The target is an anti-sigma factor antagonist from Calditrichota.

Target sequence: MREKTVHFVENQKGDVTILSVKGNLAHKEDMDKLNSYVMSVVEKNGPKIILDLKNVSMISSLGIGGIIRAMRLVREKKGDVKLTSVNASVRKVFDITKLNEIIEIHNSSESALEAFALNGPTGG

Starting nanobody, numbered sequentially along the chain: QVQLVESGGGLVQAGGSLRLSCAASGFTGDPAKMAWYRQAPGKEREWVAAIYIRLGETKYADSVKGRFTISRDNAKNTVYLQMNSLKPEDTAVYYCYVAQQGHYWGQGTQVTVSA

Predicted structure:
């Protein structure tokens, strides 16, 4: 009984894939879609992922777990997941759950792209 | 206001040791990751080591594995780089770095390893 189905818009910048998340990360099905999509992108484009959360108004505790799972899977493939464009209400959830202390959160995709451009442990 | 301050650099003979410190302030909570980079004269800045602060995982560039150890103070305000078995090729300015909402670099601390 979901008002909107989560989906993803993909934009490739060099070896980094920007995934714009459209809809909420509230239910198990949302997380299954996220993780499946992320792994397909890793296989075809490489393991440097930006999740653009500009259009995400709500994330449940299950959604937080899904983001962490995606991050761990990508890091196993020698890459990383970085988050951008988090609104105030979602930011409060990140602060309470300490997600901001586990995953890099950037104000913009440009900042996240610059962070990936540095040679480092997230696959360079 | 975010600030990173490195200390502990100096001159040491090959085979010696140094311990670098990076004091971080102005962050709301721990950053996800802190890293050390270095820049030798005429070279591009290169990554050396990283620690995921809350997760505790550490990672190292191949050139320093087994010789360098990154760690943190339990009080969560300082990260260290213990550098053992130093070689002349380790000579560089060492920088502390955090990427969180922006890009933050310390001022750098010079490490010079004489033959």
């Amino acid at each position: 009984m979901r008002e909107k189905t989560v989906h993803f818009v993909e934009n490739q910048k060099g070896d980094v894939t920007i995934l714009s998340v459209k809809g909420n990360l509230a239910h198990k099905e949302d997380m299954d879609k996220l993780n499946s999509y992320v792994m397909s992108v890793v296989e075809k484009n490489g393991p440097k992922i930006i999740l653009d959360l500009k259009n995400v108004s709500m994330i449940s505790s299950l959604g937080i777990g899904g983001i962490i799972r995606a991050m761990r899977l990508v890091r196993e493939k020698k890459g990383d997941v970085k988050l951008t464009s988090v609104n105030a209400s979602v930011r409060k959830v990140f602060d309470i759950t300490k997600l901001n202390e586990i995953i890099e959160i950037h104000n913009s995709s440009e900042s996240a792209l610059e962070a990936f451009a540095l040679n480092g442990p997230t696959g360079g | 206001q975010v600030q990173l301050v490195e200390s502990g650099g100096g001159l040491v003979q090959a085979g010696g040791s140094l311990r670098l410190s990076c004091a971080a302030s102005g962050f709301t909570g721990d950053p996800a990751k802190m890293a050390w980079y270095r820049q030798a004269p005429g070279k591009e800045r290169e990554w050396v080591a990283a620690i995921y602060i809350r997760l505790g995982e550490t990672k190292y560039a191949d050139s320093v594995k087994g010789r360098f150890t990154i760690s943190r103070d339990n009080a969560k305000n300082t990260v260290y780089l213990q550098m053992n078995s130093l070689k002349p090729e380790d000579t560089a300015v060492y920088y502390c770095y955090v990427a969180q909402q922006g890009h933050y670099w310390g001022q750098g601390t010079q490490v010079t390893v004489s033959a």

All structures and outcomes here are computed predictions, and none has been tested by experiment.

## Mutant 1: Q101P

The binder's Gln101, in CDR3, makes a backbone-to-backbone hydrogen bond with the target's Ile105 and another backbone hydrogen bond to Asn107. Once Q101P is made, the binder is predicted to grip more loosely than the starting design, which remains the current lead. The mutant has no reliable pose. Proline lacks an amide hydrogen and restricts the main chain, so it probably disrupts this backbone pairing.

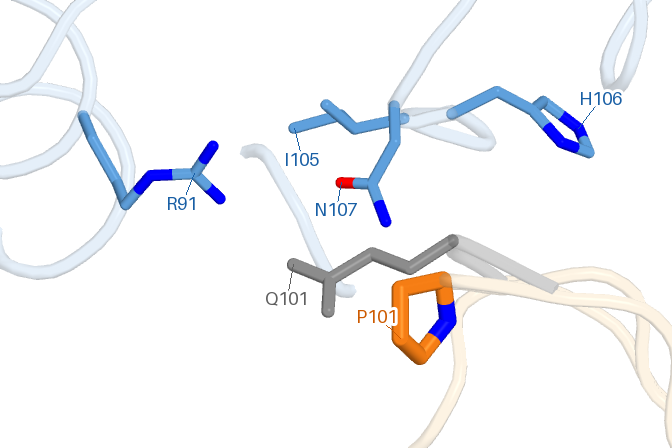
Q101P beside the target's Arg91, Ile105 and Asn107, with the old side chain gray, the new one orange and target residues blue. The close-ups each come from a single predicted structure, whose polar contacts are dashed; a bond that most other predictions lack is treated as absent in the text.

## Mutant 2: Y52R

Tyr52, in the binder's CDR2, rests against the target's Arg75. The predicted effect of Y52R on binding, judged against the current lead, is an improvement, and the replacement is carried forward. Arg52 still lies against Arg75 but also forms a salt bridge with the target's Asp80, which seems to outweigh having two positive charges close together. Elsewhere, the binder's Gln101 gains a backbone pairing with Asn107, while its His103 loses a hydrogen bond to Glu114.

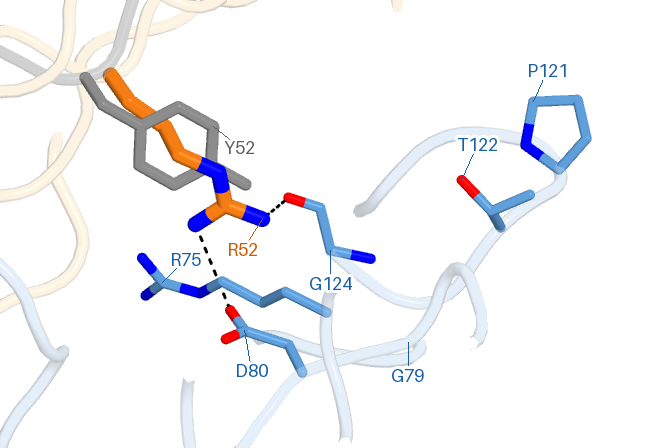
Y52R with the target's Arg75 and Asp80.

## Mutant 3: K33S

The binder's Lys33, in CDR1, forms a salt bridge with the target's Glu104, hydrogen bonds to Asn119 and the Gly124 backbone, and sits near the like-charged Lys82. From what the model says, K33S likely diminishes binding, so lysine stays. Ser33 only grazes Glu104, and the binder's Trp47 loses contact with Asn119. Serine presumably lacks both the reach and the charge to serve these partners.

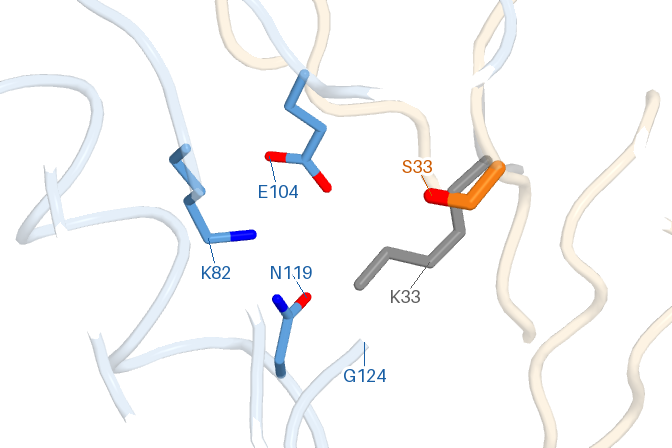
K33S with the target's Lys82, Glu104, Asn119 and Gly124.

## Mutant 4: G29S

Gly29, in the binder's CDR1, just brushes the target's Glu101. The modelled interaction between the target and the G29S mutant is essentially unaffected, and the current lead is kept. Ser29 adds a hydrogen bond to the target's Asn100, while the binder's Trp47 comes away from Asn119. The new bond may be worth little more than the bonds to water it replaces.

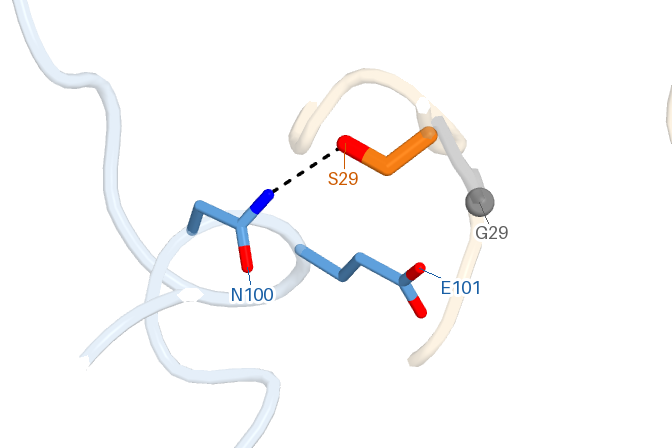
G29S with the target's Asn100 and Glu101.

## Mutant 5: H103Y

The binder's His103, in CDR3, hydrogen bonds to the target's Ser111, including its backbone, and packs against Glu114 and Ala115 in the same helix. The predicted complex with the binder bearing H103Y is much looser than with the current lead, and the replacement is dropped. Tyr103 touches Ser111 and Glu114 and hydrogen bonds to the latter, but the Ser111 bonds are gone, as is the backbone pairing of the binder's Gln101 with Asn107. The larger ring probably cannot place a polar group where histidine does.

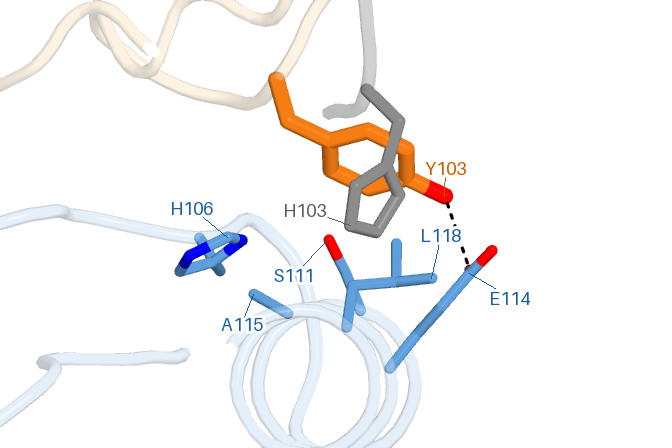
H103Y with the target's Ser111, Glu114 and Ala115.

## Mutant 6: A32D

Ala32, in the binder's CDR1, nestles against the target's Ile102, Ile103 and Glu104. With A32D, the binder is expected to hold the target far more loosely than the current lead does, so alanine is retained. The model finds no convincing pose. A carboxylate here would likely be partly buried against two isoleucines and repelled by nearby glutamates.

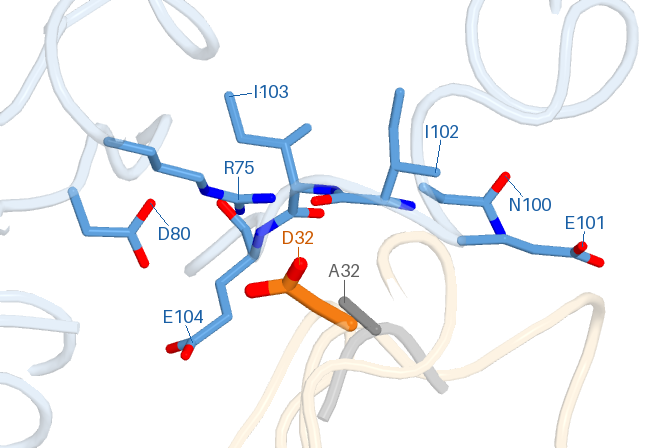
A32D, laid onto the earlier design's pose, with the target's Glu101, Ile102, Ile103 and Glu104.

## Mutant 7: K59I

The binder's Lys59, in CDR2, makes only glancing contact with the target's Thr122. Judged against the current lead, the computed effect of K59I on binding is neutral, and it is not adopted. Ile59 touches Thr122 just as lightly, although the binder's His103 regains its bond to Glu114. The position seems too peripheral for this change in chemistry to matter.

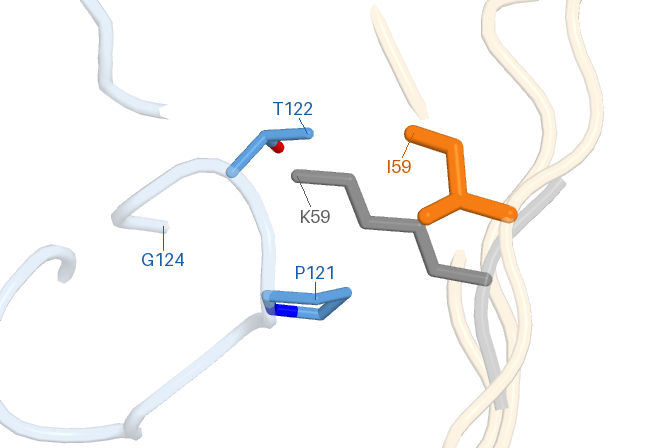
K59I with the target's Pro121, Thr122 and Gly124.

## Mutant 8: P31G

Pro31, in the binder's CDR1, scarcely touches the target's Glu101. The model indicates that P31G likely diminishes binding by a large margin, and the current lead stands. No dependable pose emerges. So faint a contact cannot explain the loss, but glycine may loosen a loop that proline holds in shape.

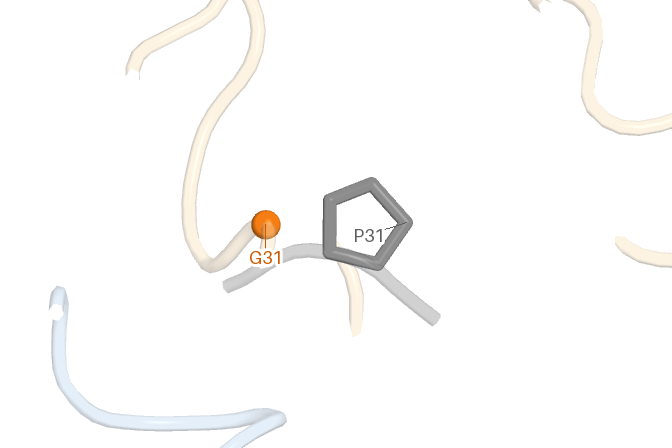
P31G, with no target residue close enough to be drawn.

## Mutant 9: L55V

The binder's Leu55, in CDR2, packs against the target's Ile102. The predicted interaction between the target and the L55V mutant suffers, so leucine stays. Val55 has no lasting contact with the target, and a hydrogen bond gained between the binder's Tyr37 and the Asn119 backbone does not compensate. Valine is still hydrophobic but apparently too short to reach Ile102.

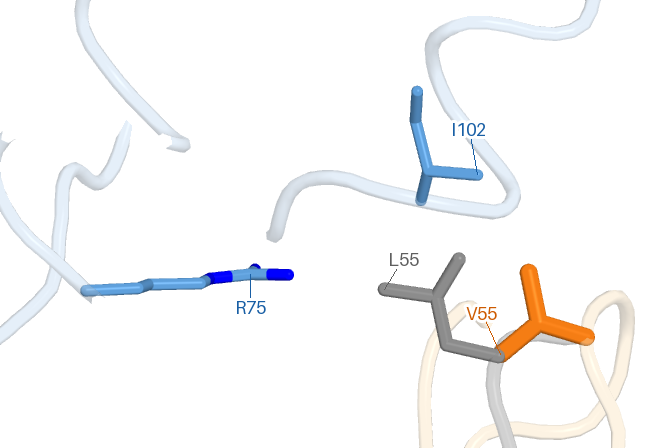
L55V with the target's Arg75 and Ile102.

## Mutant 10: P31I

The binder's Pro31, at the fringe of the target's Glu101, now becomes isoleucine. The modelled complex bearing P31I is much looser than with the current lead, and the replacement is discarded. Again the pose is unresolved. Since a flexible residue and a bulky hydrophobic one fare alike, the likely requirement is proline's constraint on the CDR1 backbone.

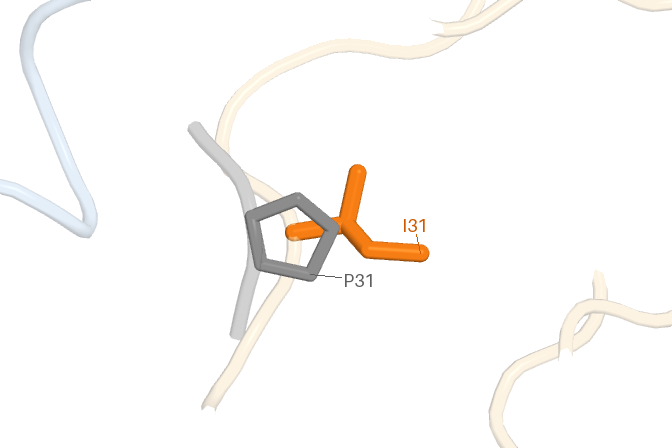
P31I, with no target residue near enough to appear.

## Mutant 11: Q101Y

In the current lead, the binder's Gln101 hydrogen bonds to the target's Arg91 and, through its backbone, to Ile105 and Asn107. Once Q101Y is made, the binder is predicted to grip more tightly, and Y52R+Q101Y becomes the current lead. Tyr101 keeps a hydrogen bond to each of these residues and adds packing against Arg91 and Ile105. The neighbouring binder residue Gln100 now bonds to the target's Ile103 backbone and lies against Glu104. Tyrosine probably helps by covering more surface while preserving the Ile105 pairing that proline would disturb.

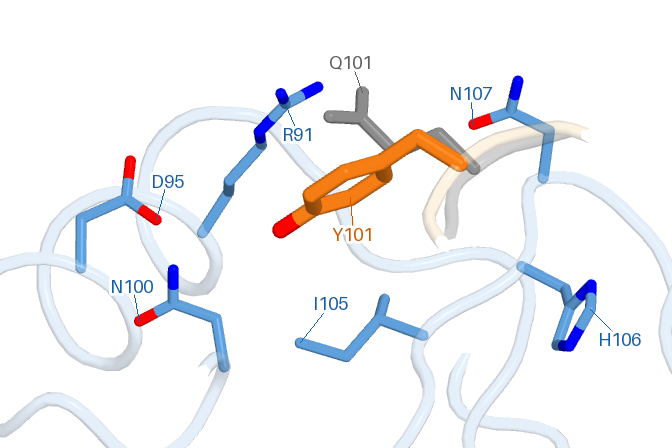
Q101Y with the target's Arg91, Ile105 and Asn107.

## Mutant 12: H103F

The binder's His103 now hydrogen bonds to the target's Ser111 and Glu114 and packs against Glu114 and Ala115. The predicted effect of H103F on binding, relative to the current lead, is a reduction, so histidine is kept. Phe103 touches the target's His106, Ser111, Glu114 and Ala115, but its ring cannot make those hydrogen bonds. The binder's Gln100 also loses its bonds to the target backbone. Broader packing seems a poor trade for these polar contacts.

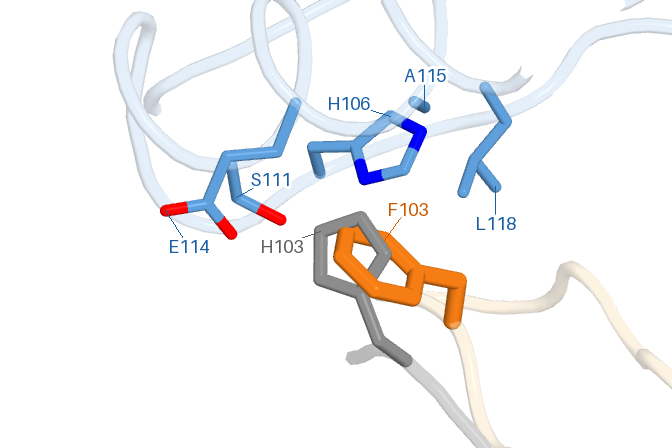
H103F with the target's His106, Ser111, Glu114 and Ala115.

## Mutant 13: H103Y

Tyrosine again replaces the binder's His103, with its bonds to the target's Ser111 and Glu114, this time alongside Tyr101. According to the model, H103Y likely diminishes binding, and the current lead is unchanged. Tyr103 merely leans on Ser111, and the binder's Tyr37 and Tyr97 lose contacts with the target's Leu118. Every larger ring tried here gives up the Ser111 bonds, suggesting that histidine's compact, polar ring is what fits.

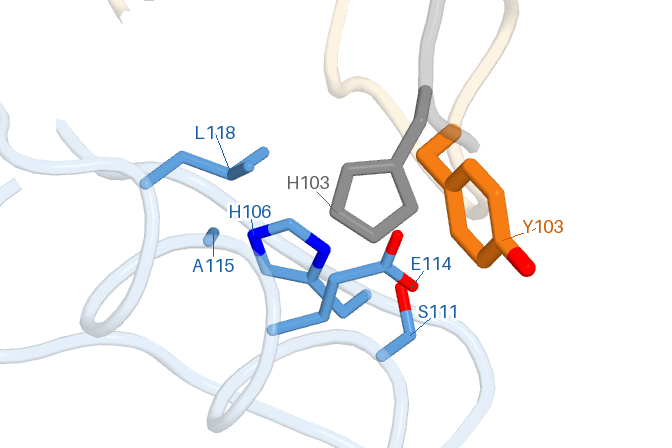
H103Y with the target's Ser111, Glu114, Ala115 and Leu118.

## Mutant 14: Y97M

Tyr97, at the base of the binder's CDR3, lies against the target's Leu118. The computed interaction between the target and the Y97M mutant suffers, and tyrosine is retained. Met97 hardly reaches Leu118. A slender, flexible side chain probably covers the leucine less well than a flat ring does.

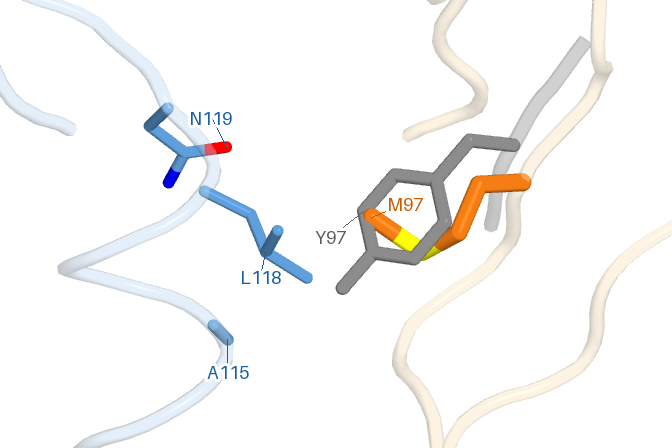
Y97M with the target's Ala115, Leu118 and Asn119.

## Mutant 15: Y97S

The binder's Tyr97, which packs on the target's Leu118, next becomes serine. The predicted complex bearing Y97S is looser than with the current lead, so the replacement is set aside. Ser97 makes no persistent target contact. The binder's His103 also loses its bonds to Ser111, and Tyr101 switches its hydrogen bond from Arg91 to Asp95. As with methionine, the likely cause is lost packing against Leu118.

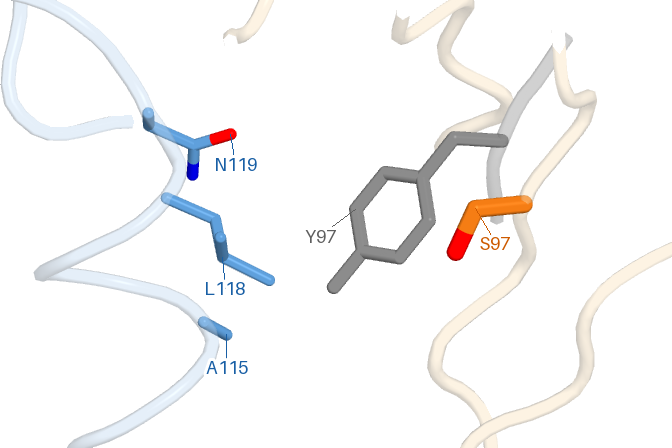
Y97S with the target's Ala115, Leu118 and Asn119.

## Mutant 16: D30S

The binder's Asp30, in CDR1, hydrogen bonds through its backbone to the target's Glu101, which leaves two negative charges close together. With D30S, the binder is expected to hold the target more tightly than the current lead does, and the replacement is carried forward. Ser30 keeps the backbone bond, and the binder's Lys33 picks up a hydrogen bond to the Gly124 backbone. The gain probably comes from relieving the repulsion without giving up the contact.

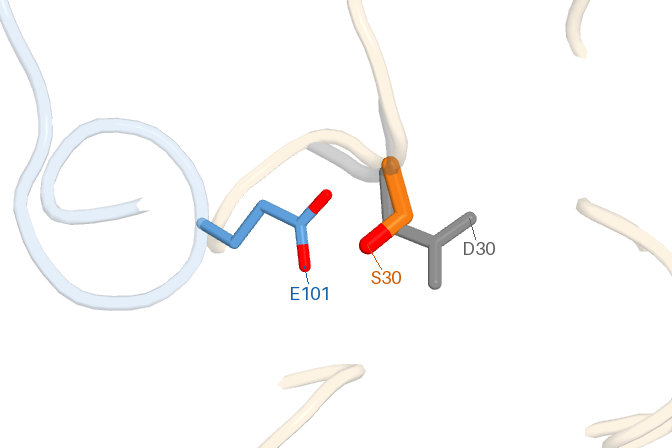
D30S with the target's Glu101.

## Mutant 17: A99R

Ala99, in the binder's CDR3, lightly touches the target's Glu104, His106 and Ala115. Judged against the current lead, the predicted effect of A99R on binding is a large reduction, so alanine stays. Arg99 forms a salt bridge with Glu104, but the pose shifts. The binder's Thr28 loses its contacts with Asp95 and Asn100, and Ser30 its bond to Glu101. Arginine is probably too bulky for this space, displacing CDR1 at a cost the salt bridge cannot repay.

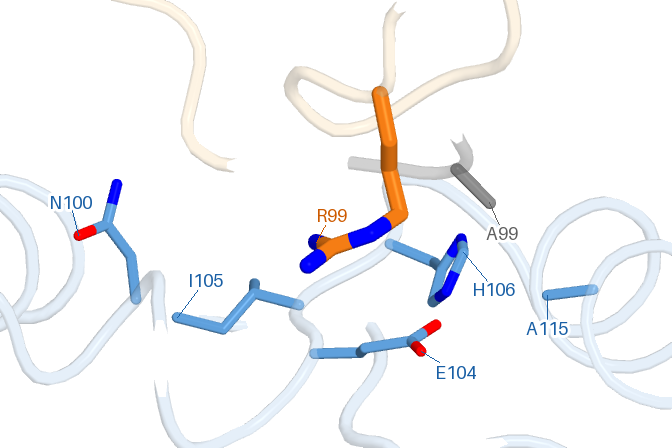
A99R with the target's Glu104, His106 and Ala115.

## What the predictions favor

The best design is Y52R+Q101Y+D30S. It is predicted to bind far better than the starting nanobody, and its interface is modelled with confidence.

Final sequence: QVQLVESGGGLVQAGGSLRLSCAASGFTGSPAKMAWYRQAPGKEREWVAAIRIRLGETKYADSVKGRFTISRDNAKNTVYLQMNSLKPEDTAVYYCYVAQYGHYWGQGTQVTVSA

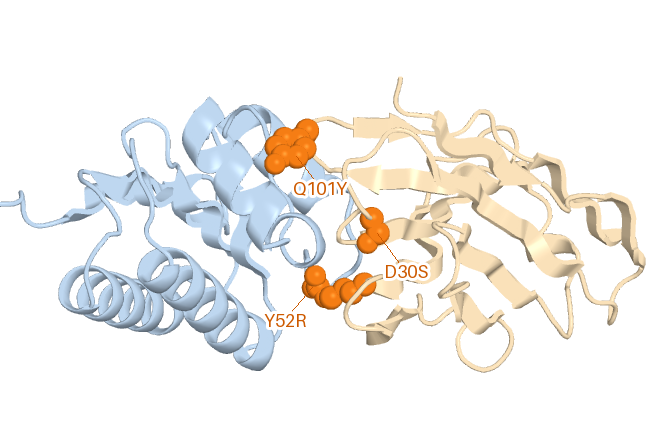
The whole final complex, with the target pale blue, the binder pale orange and the side chains that differ from the start as orange spheres.

The predictions favor a binder that engages the target's stretch from Asn100 to Asn107. In CDR3, Gln100 hydrogen bonds to that backbone, while position 101 needs to pair with Ile105 and does best with a tyrosine that also packs on Arg91. The binder's Ala32 and Leu55 supply a small and a longer hydrophobic side chain against the target's Ile102, with Pro31 probably shaping CDR1.

Around this stretch, the model prefers positive side chains facing the target's acids: Lys33 to Glu104, Arg52 to Asp80 and Arg54 to Glu101, the last never varied. Neutral serine suits binder position 30 better than aspartate. The target's helix from Ser111 to Leu118 favors histidine at binder position 103 and the aromatic Tyr97, which shares Leu118 with the framework residues Tyr37 and Trp105. Binder positions 29 and 59 tolerate the replacements tried, without predicted gain.

The predictions argue against acids at binder positions 30 and 32, proline at 101, replacing Pro31, smaller side chains at 33, 55 and 97, and larger rings at 103. They also disfavor arginine at 99, where a new salt bridge comes with a shifted pose.